# An antibody Fv against an acyl carrier protein

The starting design was an antibody Fv docked against the acidic loops and short helices of an acyl carrier protein from Actinomycetes. The structures and outcomes that follow are a structural model's predictions, plausible but untested by experiment.

Target: MSTHDMDELVRGALHEIAPEADLRGLAPADDLRETLGLDSLDFLQLVEVLSERTGVRIDEDDYPRLDTLAGTVEFLTSAPQRS

Starting design: VH: DVQLQESGPSLVKPSQTLSLTCSVTGDSVRIRAWSWIRKFPGNRLEYMGYVRNSRITIYNPSLKSRISITRDTSKNQYYLDLNSVTTEDTATYYCANAMAKYWGQGTLVTVSA VL: DIVLTQSPATLSVTPGNSVSLSCRASQSILNDLHWYQQKSHESPRLLIKYASTLLSGIPSRFSGSGSGTDFTLSINSVETEDFGMYFCQQNFGSGRTFGGGTKLEIK

Predicted complex (target, then binder):
């Protein structure tokens, strides 16, 4: 999957967990949780959606790599799939 | 660089509404989540609430009946209104982004007759 | 509300010694625990986010550990500039809260 296609997937997951979120100003280096005002329950839901849609296992040790949109795309693009 | 600056009165009488403004430079009020936090005498911090970039507000339950956080994206400002204040609302008030990485300098508000 | 209990309330230390500050949550908050420093007449400064992630520009003598309910901020070889208040803070649910603080003072 290309980085462009993965970016679209991640943005779709963000929209699902926060349907009223304004993603127009979300830059690749922006901290996702800080920018969108997500709490940990929102973040865990995001992780679940991302893992389901990509087949990538996401463990707690991986969470620091998911701080930004760019980091999330990079992690999901480079991680081995479980299925 | 992101900078936040509180402004408003330093003295408010009991039963009045405390109204503060946070002016934001170096970032957009529209696209981030923004908060108000206060520090009481005796070094206790209280997270008062925040507004998400979707305009949804999340308030501390202890304040929910009295607090309002709003924003004006054209002025790049956001606001705190705290109704029906008492002397127990005397504190230093900070604006900050929702994660509280960037903080204003703080403004002391005294509630006194 | 999730209560964060910090201990000790006051910690006296000679510069050069190492210290550990404790924060205990009333329920599991996973790793959603953040540490702030506040010196006299200054705004709070975020040191560590998500239990263990050191912010850019914060000296490496600061470190954080823990998950679930028990969290520790460690300062290796305390310097005179480190004295002040330290607060933990959680963003796990809608009720964001701070701990009561630990005062780090010169012995």
């Amino acid at each position: 999957m290309s980085t462009h296609d993965m970016d679209e997937l991640v943005r779709g997951a963000l929209h699902e967990i926060a349907p009223e979120a304004d993603l127009r100003g979300l830059a690749p280096a922006d901290d996702l949780r800080e920018t969108l005002g997500l709490d940990s329950l929102d973040f865990l839901q995001l992780v679940e959606v991302l893992s389901e849609r990509t087949g990538v296992r996401i463990d707690e040790d991986d969470y620091p790599r998911l701080d930004t949109l760019a980091g999330t795309v990079e992690f999901l693009t480079s991680a081995p799939q479980r299925s | 660089d992101v900078q936040l600056q509180e402004s408003g009165p330093s003295l408010v009488k009991p039963s009045q509404t405390l109204s503060l403004t946070c002016s934001v430079t170096g970032d957009s009020v529209r696209i981030r989540a923004w908060s108000w936090i206060r520090k009481f005498p005796g070094n206790r911090l209280e997270y008062m609430g925040y507004v998400r970039n979707s305009r949804i507000t999340i308030y501390n339950p202890s304040l929910k009946s009295r607090i309002s956080i709003t924003r004006d994206t054209s002025k790049n400002q956001y606001y705190l209104d705290l109704n029906s204040v008492t002397t127990e609302d005397t504190a230093t008030y900070y604006c900050a982004n929702a994660m509280a990485k960037y903080w204003g300098q703080g403004t002391l508000v005294t509630v006194s007759a | 509300d999730i209560v964060l209990t910090q201990s000790p309330a006051t910690l006296s230390v000679t510069p050069g010694n190492s210290v550990s500050l404790s924060c205990r949550a009333s329920q599991s908050i996973l790793n959603d625990l953040h540490w702030y420093q506040q010196k006299s007449h200054e705004s709070p400064r975020l040191l560590i986010k998500y239990a263990s992630t050191l912010l850019s520009g914060i000296p490496s003598r600061f470190s954080g550990s823990g998950s679930g309910t028990d969290f520790t901020l460690s300062i290796n070889s305390v310097e005179t500039e480190d004295f002040g208040m330290y607060f933990c803070q959680q963003n796990f649910g809608s009720g964001r809260t701070f701990g009561g603080g630990t005062k780090l003072e010169i012995k």

Numbering runs sequentially along each chain, not by an antibody scheme. Residues marked heavy or light belong to the binder, and all others to the target.

The heavy chain covered the loop around Glu20 and the stretch from Asp30 to Gly37, while the light chain lay against Arg33, Ser40, Leu41 and Leu44. Basic side chains met the target's acids: heavy Arg30 paired with Asp22, heavy Arg32 with Asp30, heavy Arg52 with Asp42, and light Lys49 with Asp31 and Asp67. This design was the first running best.

## 1. Light K49Y + F92N

Light Lys49, a framework residue, held two salt bridges, and light Phe92 in CDR-L3 rested against Ser40 and Leu41. The variant scored below the start. It had no reliable docking, perhaps because it surrendered both a complementary charge and a hydrophobic contact.

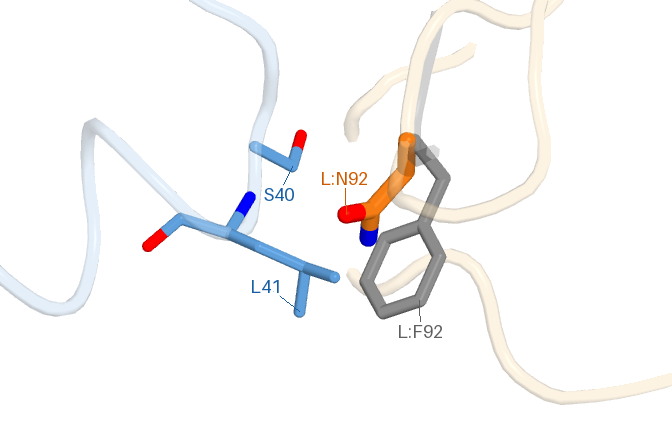
Light F92N near Ser40 and Leu41, overlaid on the earlier pose, with the old side chain gray, the new one orange and target residues blue. Only one of the repeated predictions is pictured each time, with dashes for its possible hydrogen bonds; some don't hold up in repeat predictions, and the text doesn't count them.

## 2. Heavy I56L + light N91I + F92R

Heavy Ile56 grazed Glu20, while light Asn91 and Phe92 both made backbone hydrogen bonds with Ser40. This combination ranked worse, and its placement was uncertain. Arginine may be a poor neighbour for Leu41, though no swap was tested alone.

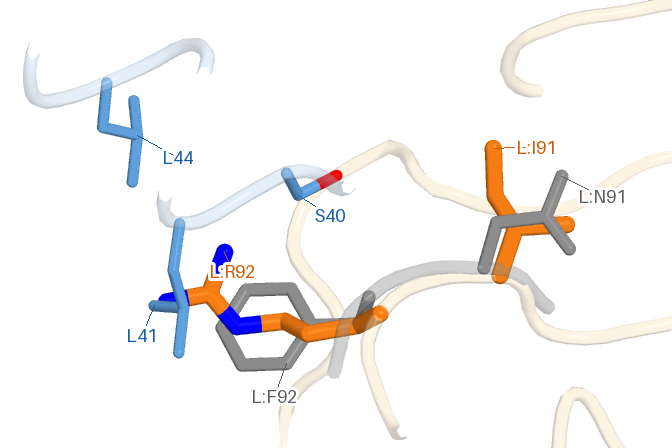
Light F92R and N91I near Ser40, Leu41 and Leu44, overlaid on the earlier pose.

## 3. Heavy I31L + K101R

Heavy Ile31 in CDR-H1 lay against Gly25, and heavy Lys101 in CDR-H3 just reached Glu34. With these conservative swaps the modelled interface improved, and the variant became the running best. Both new residues kept the same contacts, and heavy Arg32 lost a hydrogen bond to Thr35, so the contacts did not explain the gain.

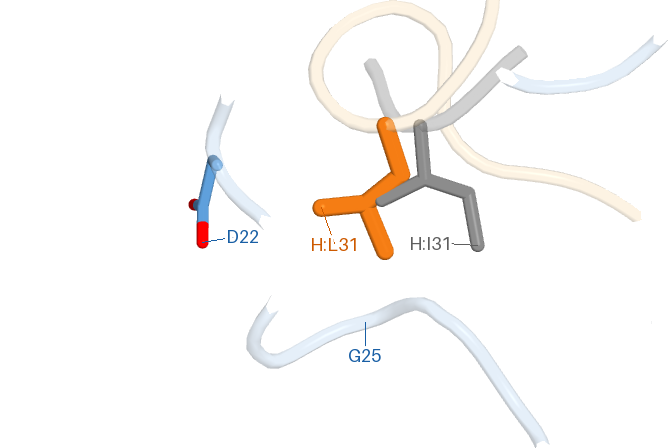
Heavy I31L beside Asp22 and Gly25.

## 4. Heavy S54K + light R96S

Heavy Ser54 in CDR-H2 sat against Glu20, and light Arg96 skimmed Gly37, Leu38 and Asp39. The variant ranked far worse, with no dependable pose. Lysine may have fitted the loop badly despite the nearby acid, or light Arg96 mattered more than its faint contacts suggested.

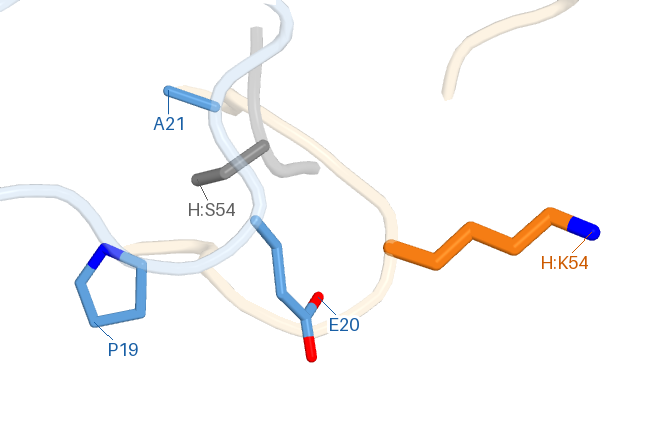
Heavy S54K near Pro19, Glu20 and Ala21, overlaid on the earlier pose.

## 5. Heavy R32Y + N53Y + light F92R

Heavy Arg32 paired with Asp30 and leaned on Thr35, heavy Asn53 brushed Ala21, Asp22, Thr35 and Leu36, and light Phe92 covered Ser40 and Leu41. The modelled interface deteriorated sharply. Docking became uncertain, plausibly because a salt bridge and an aromatic contact disappeared together.

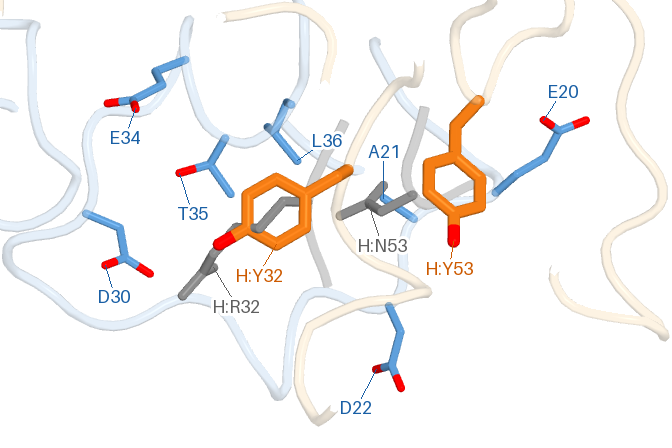
Heavy R32Y and N53Y among target residues including Asp22, Asp30, Thr35 and Leu36.

## 6. Heavy L31I + light D32E + G93Y

Heavy Leu31 touched Gly25, light Asp32 hydrogen-bonded to Ser40, and light Gly93 lay at the edge of Asp39 and Leu41. The result scored far below the running best and could not be placed reliably. Isoleucine had docked in the starting design, so the bulkier light-chain residues were the likelier cause.

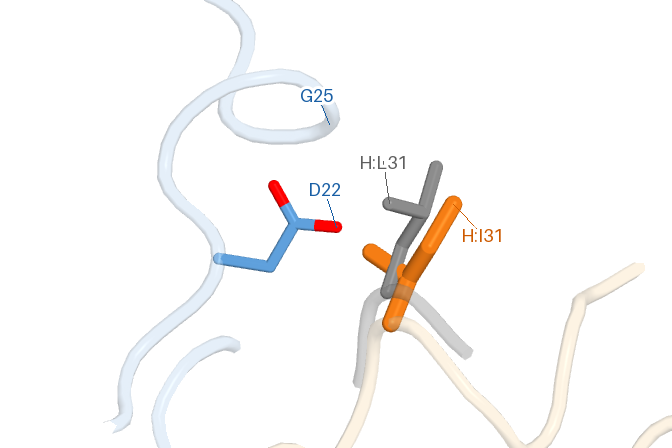
Heavy L31I beside Asp22 and Gly25.

## 7. Heavy L31V + N53G + S54G

All three side chains shrank: heavy Leu31 beside Gly25, heavy Asn53 loosely against the Ala21 and Leu36 segments, and heavy Ser54 beside Glu20. The variant ranked worse. Heavy Val31 still met Gly25, heavy Gly54 formed a backbone hydrogen bond with Glu20, and heavy Arg32 regained its bond to Thr35. Adjacent glycines may have left CDR-H2 too flexible to benefit.

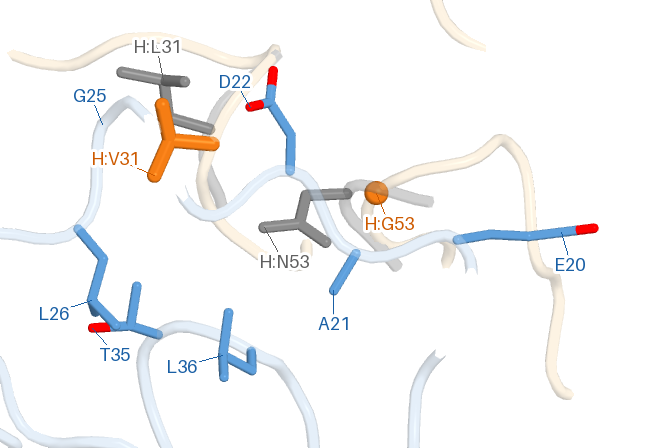
Heavy L31V and N53G near Glu20, Ala21, Gly25 and Leu36.

## 8. Heavy R32F + A33V + light N91T

Heavy Arg32 bridged to Asp30, while heavy Ala33 and light Asn91 bonded backbone to backbone with Thr35 and Ser40, respectively. This variant fell far below the running best, without a settled pose. Phenylalanine cannot form the salt bridge, and β-branched side chains may have crowded the closely approaching backbones.

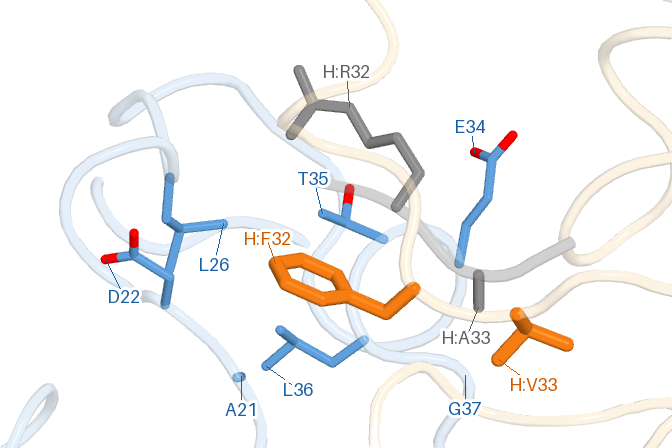
Heavy R32F and A33V near Asp22, Glu34, Thr35 and Leu36.

## 9. Heavy A33D + S54T

Heavy Ala33 held the backbone of Thr35, and heavy Ser54 adjoined Glu20. A large deterioration followed, and no trustworthy complex emerged. A carboxylate at such close quarters could be costly to desolvate, although the threonine may have contributed too.

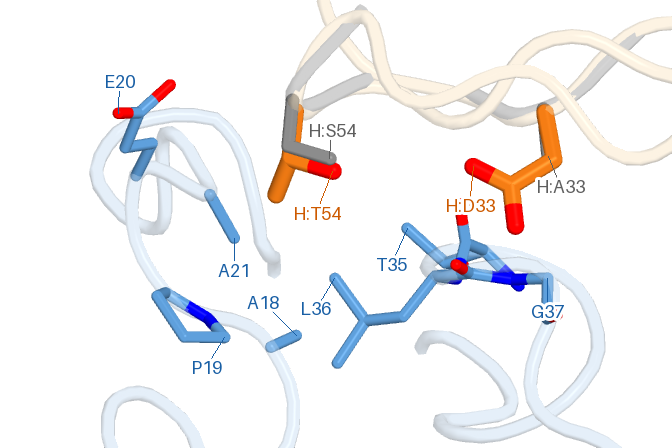
Heavy A33D and S54T near Glu20, Ala21, Thr35 and Leu36, overlaid on the earlier pose.

## 10. Heavy S54D + light G93K

Heavy Ser54 contacted Glu20, and light Gly93 only brushed Asp39 and Leu41. The variant ranked far better and became the running best. Heavy Asp54 nestled against Ala18, Glu20 and Ala21, and light Lys93 lay along Leu41. Heavy Leu31 reached Asp22 and heavy Asn53 gained packing and a backbone bond with Leu36, while heavy Arg52 lost its bond to Gly37. An added acid beside Glu20 suggested that local fit outweighed charge, but the two swaps could not be separated.

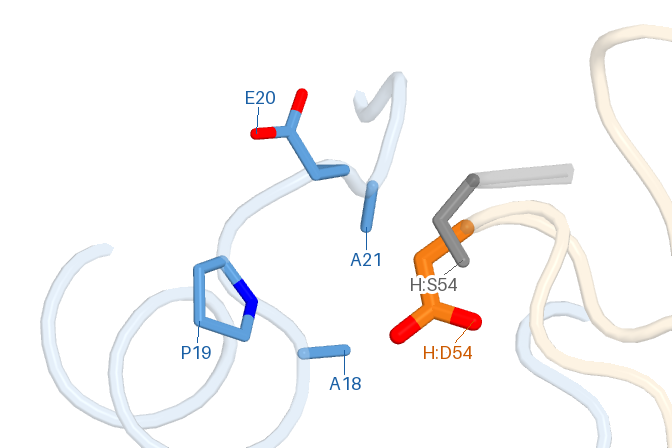
Heavy S54D beside Ala18, Pro19, Glu20 and Ala21.

## 11. Heavy N97R + light Y50S

Heavy Asn97 hydrogen-bonded to Glu34, and light Tyr50 in CDR-L2 both bonded to and lay against Arg33. The pair scored below the running best. Neither replacement kept a stable contact. Serine was probably too short, and arginine apparently lacked the geometry to use the neighbouring acid.

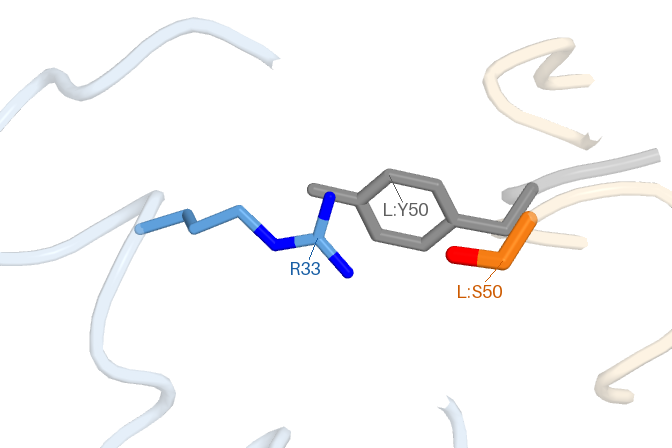
Light Y50S beside Arg33.

## 12. Heavy I56L + A100P + light L55M

Heavy Ile56, heavy Ala100 and light Leu55 had no lasting contact with the target. The modelled interface improved, making this the running best. The new residues also stayed clear, but light Tyr50 gained a hydrogen bond to Asp31 and packing with Asp31 and Asp67. Heavy Leu31 left Gly25, light Asp32 eased away from Ser40, and light Asn91 lost a bond to Leu38. The benefit was probably indirect, perhaps through loop positioning.

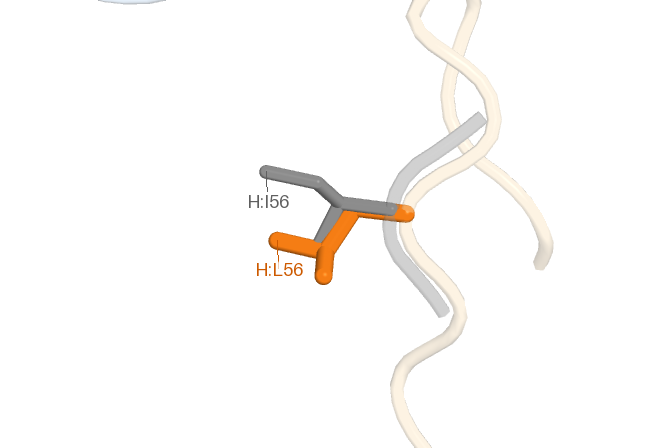
Heavy I56L, with no target residue near enough to draw.

## 13. Heavy N53F + R101K

Heavy Asn53 fitted against Ala21 and Leu36 and bonded to the backbones of Asp22 and Leu36. Heavy Arg101 by now formed a salt bridge with Glu34. The variant ranked worse. Heavy Phe53 reached Leu23 but lost the Asp22 bond, heavy Lys101 made no stable contact, and light Tyr50 released Asp31. The extra hydrophobic contact apparently did not repay the polar losses.

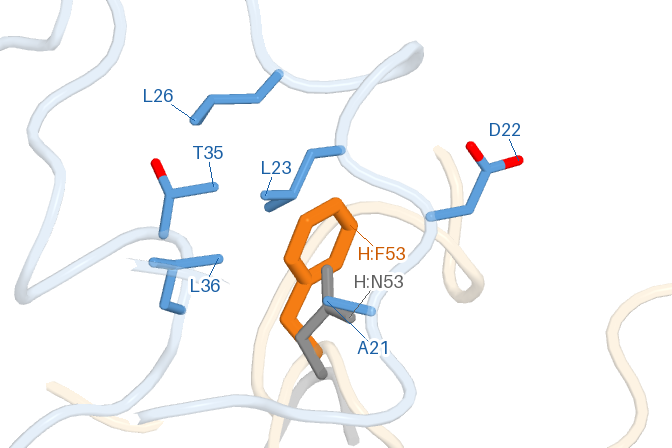
Heavy N53F near Ala21, Asp22, Leu23 and Leu36.

## 14. Heavy Y50F + light S94Q

Heavy Tyr50 lay over Gly37 and hydrogen-bonded to its backbone, while light Ser94 grazed Asp39. The ranking was essentially unchanged, and the running best stayed. Heavy Phe50 kept the packing without the bond, and light Gln94 remained peripheral. The ring therefore seemed to matter more than the hydroxyl.

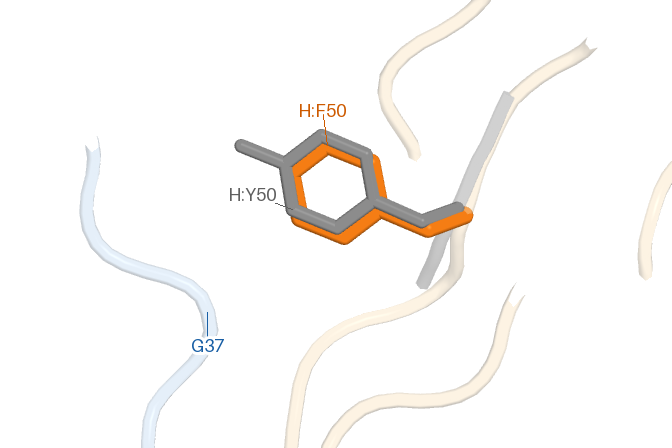
Heavy Y50F beside Gly37.

## 15. Heavy L31I + D54S + R101K

These swaps restored three starting residues, replacing heavy Leu31 against Asp22, heavy Asp54 against Ala18, Glu20 and Ala21, and heavy Arg101 paired with Glu34. The variant scored far below the running best. Heavy Ile31 returned to Gly25, heavy Ser54 touched only Glu20, the Glu34 bridge vanished, and heavy Asn53 lost its Leu36 bond. Hydrogen bonds regained by heavy Arg32 and Arg52 did not compensate. Light Lys93 was still present, so it evidently could not sustain the gains without this trio.

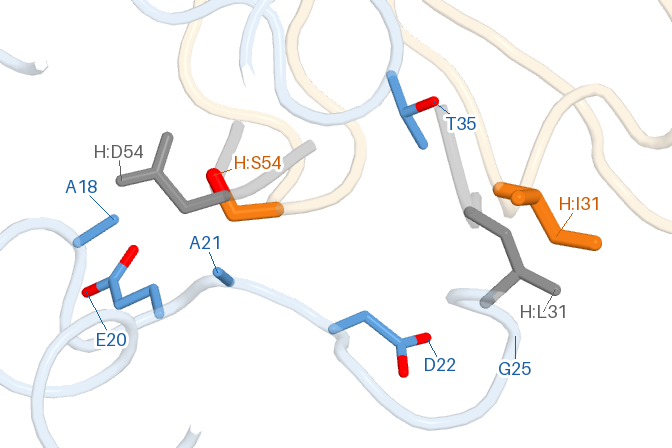
Heavy D54S and L31I near Ala18, Glu20, Ala21, Asp22 and Gly25.

## 16. Heavy D54N + R101K

Heavy Asp54, set against the Glu20 loop, became its neutral amide, and heavy Arg101, paired with Glu34, became lysine. The modelled interface deteriorated. Heavy Asn54 traded the packing for a hydrogen bond to the Pro19 backbone, heavy Asn53 lost Leu36, and heavy Lys101 again missed Glu34. Aspartate may have seated CDR-H2 better, although the lost salt bridge could also explain the decline.

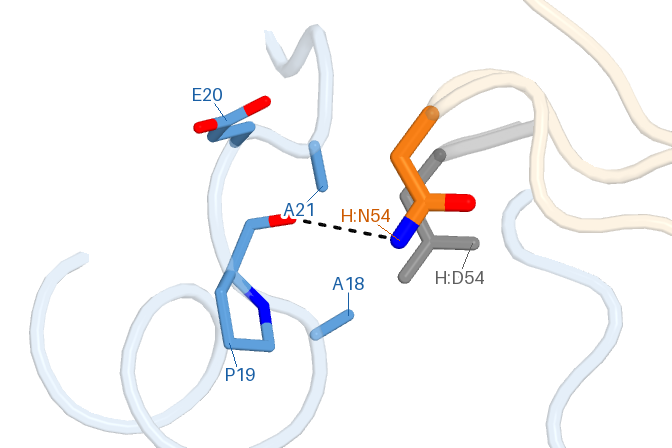
Heavy D54N beside Ala18, Pro19, Glu20 and Ala21.

## 17. Heavy D54E + light D32I + F92L

Heavy Asp54 fitted the Glu20 loop, light Asp32 bonded to Ser40, and light Phe92 engaged Ser40 and Leu41. This variant ranked far worse, and its docking was unresolved. Isoleucine cannot supply the side-chain hydrogen bond, and the longer acid or missing ring may have added to the loss.

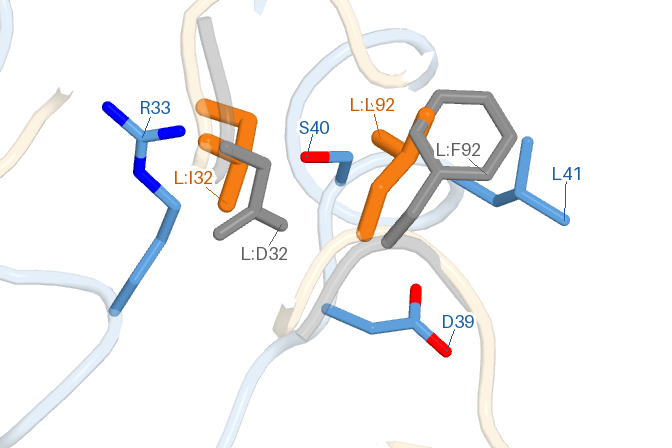
Light F92L and D32I near Arg33, Asp39, Ser40 and Leu41, overlaid on the earlier pose.

## 18. Heavy R30K + R32Q

Heavy Arg30 sat near the like-charged Arg24, while heavy Arg32 paired with Asp30, bonded to the Gly25 backbone and leaned on Thr35. The variant scored below the running best. Heavy Lys30 took over the Asp30 bridge, and heavy Gln32 bonded to the backbones of Asp22 and Thr35. However, heavy Leu31 lost Asp22, heavy Asn53 its Leu36 bond and light Tyr50 its Asp31 bond, suggesting that the relocated bridge did not preserve the surrounding fit.

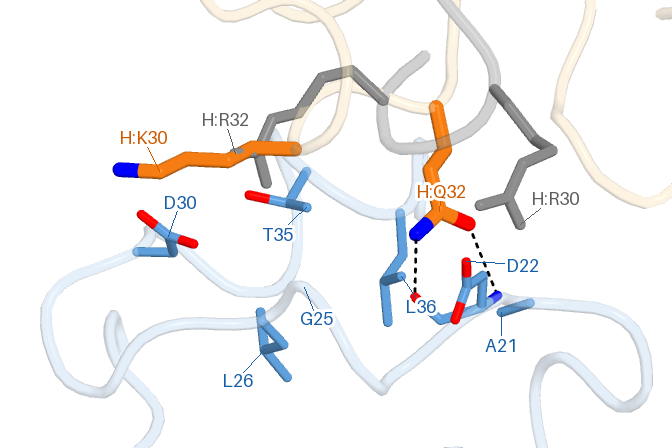
Heavy R32Q and R30K near Asp22, Gly25, Asp30 and Thr35.

## What this target wants from a binder

The overall best was variant 12, which ranked far better than the start and had a confidently predicted interface. It carried heavy I31L + S54D + I56L + A100P + K101R and light L55M + G93K.

Final design: VH: DVQLQESGPSLVKPSQTLSLTCSVTGDSVRLRAWSWIRKFPGNRLEYMGYVRNDRLTIYNPSLKSRISITRDTSKNQYYLDLNSVTTEDTATYYCANAMPRYWGQGTLVTVSA VL: DIVLTQSPATLSVTPGNSVSLSCRASQSILNDLHWYQQKSHESPRLLIKYASTLMSGIPSRFSGSGSGTDFTLSINSVETEDFGMYFCQQNFKSGRTFGGGTKLEIK

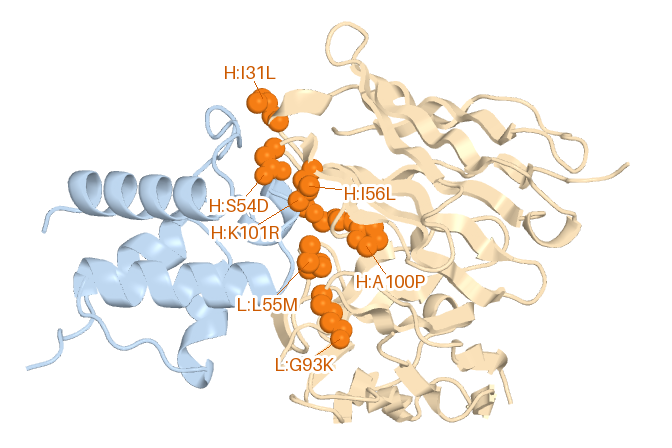
The whole final complex, with the target pale blue, the binder pale orange and side chains differing from the start as orange spheres.

The predictions favored basic residues placed to reach particular acids: heavy Arg32 for Asp30, heavy Arg52 for Asp42, heavy Arg55 for Glu20, heavy Arg101 for Glu34 and light Lys49 for Asp31. Nearness to an acid was not enough, and the design with aspartate at heavy 54 ranked best even with Glu20 alongside.

They also favored close backbone approaches, with small heavy Ala33 at Thr35, polar heavy Asn53 between Asp22 and Leu36, and light Asn91 and Phe92 at Ser40. Short polar side chains, light Asp32 and heavy Asn97, suited Ser40 and Glu34. Rings suited Gly37 (heavy Tyr50 or Phe50), Arg33 and Asp31 (light Tyr50), and Leu41 (light Phe92). Heavy Leu31 and light Lys93 added packing at Asp22 and Leu41.

The predictions argued against enlarging heavy 33, lengthening heavy 54, putting paired glycines in CDR-H2, or replacing heavy Arg32, light Asp32 or light Phe92. Because every variant combined swaps, these remained patterns across designs rather than isolated effects.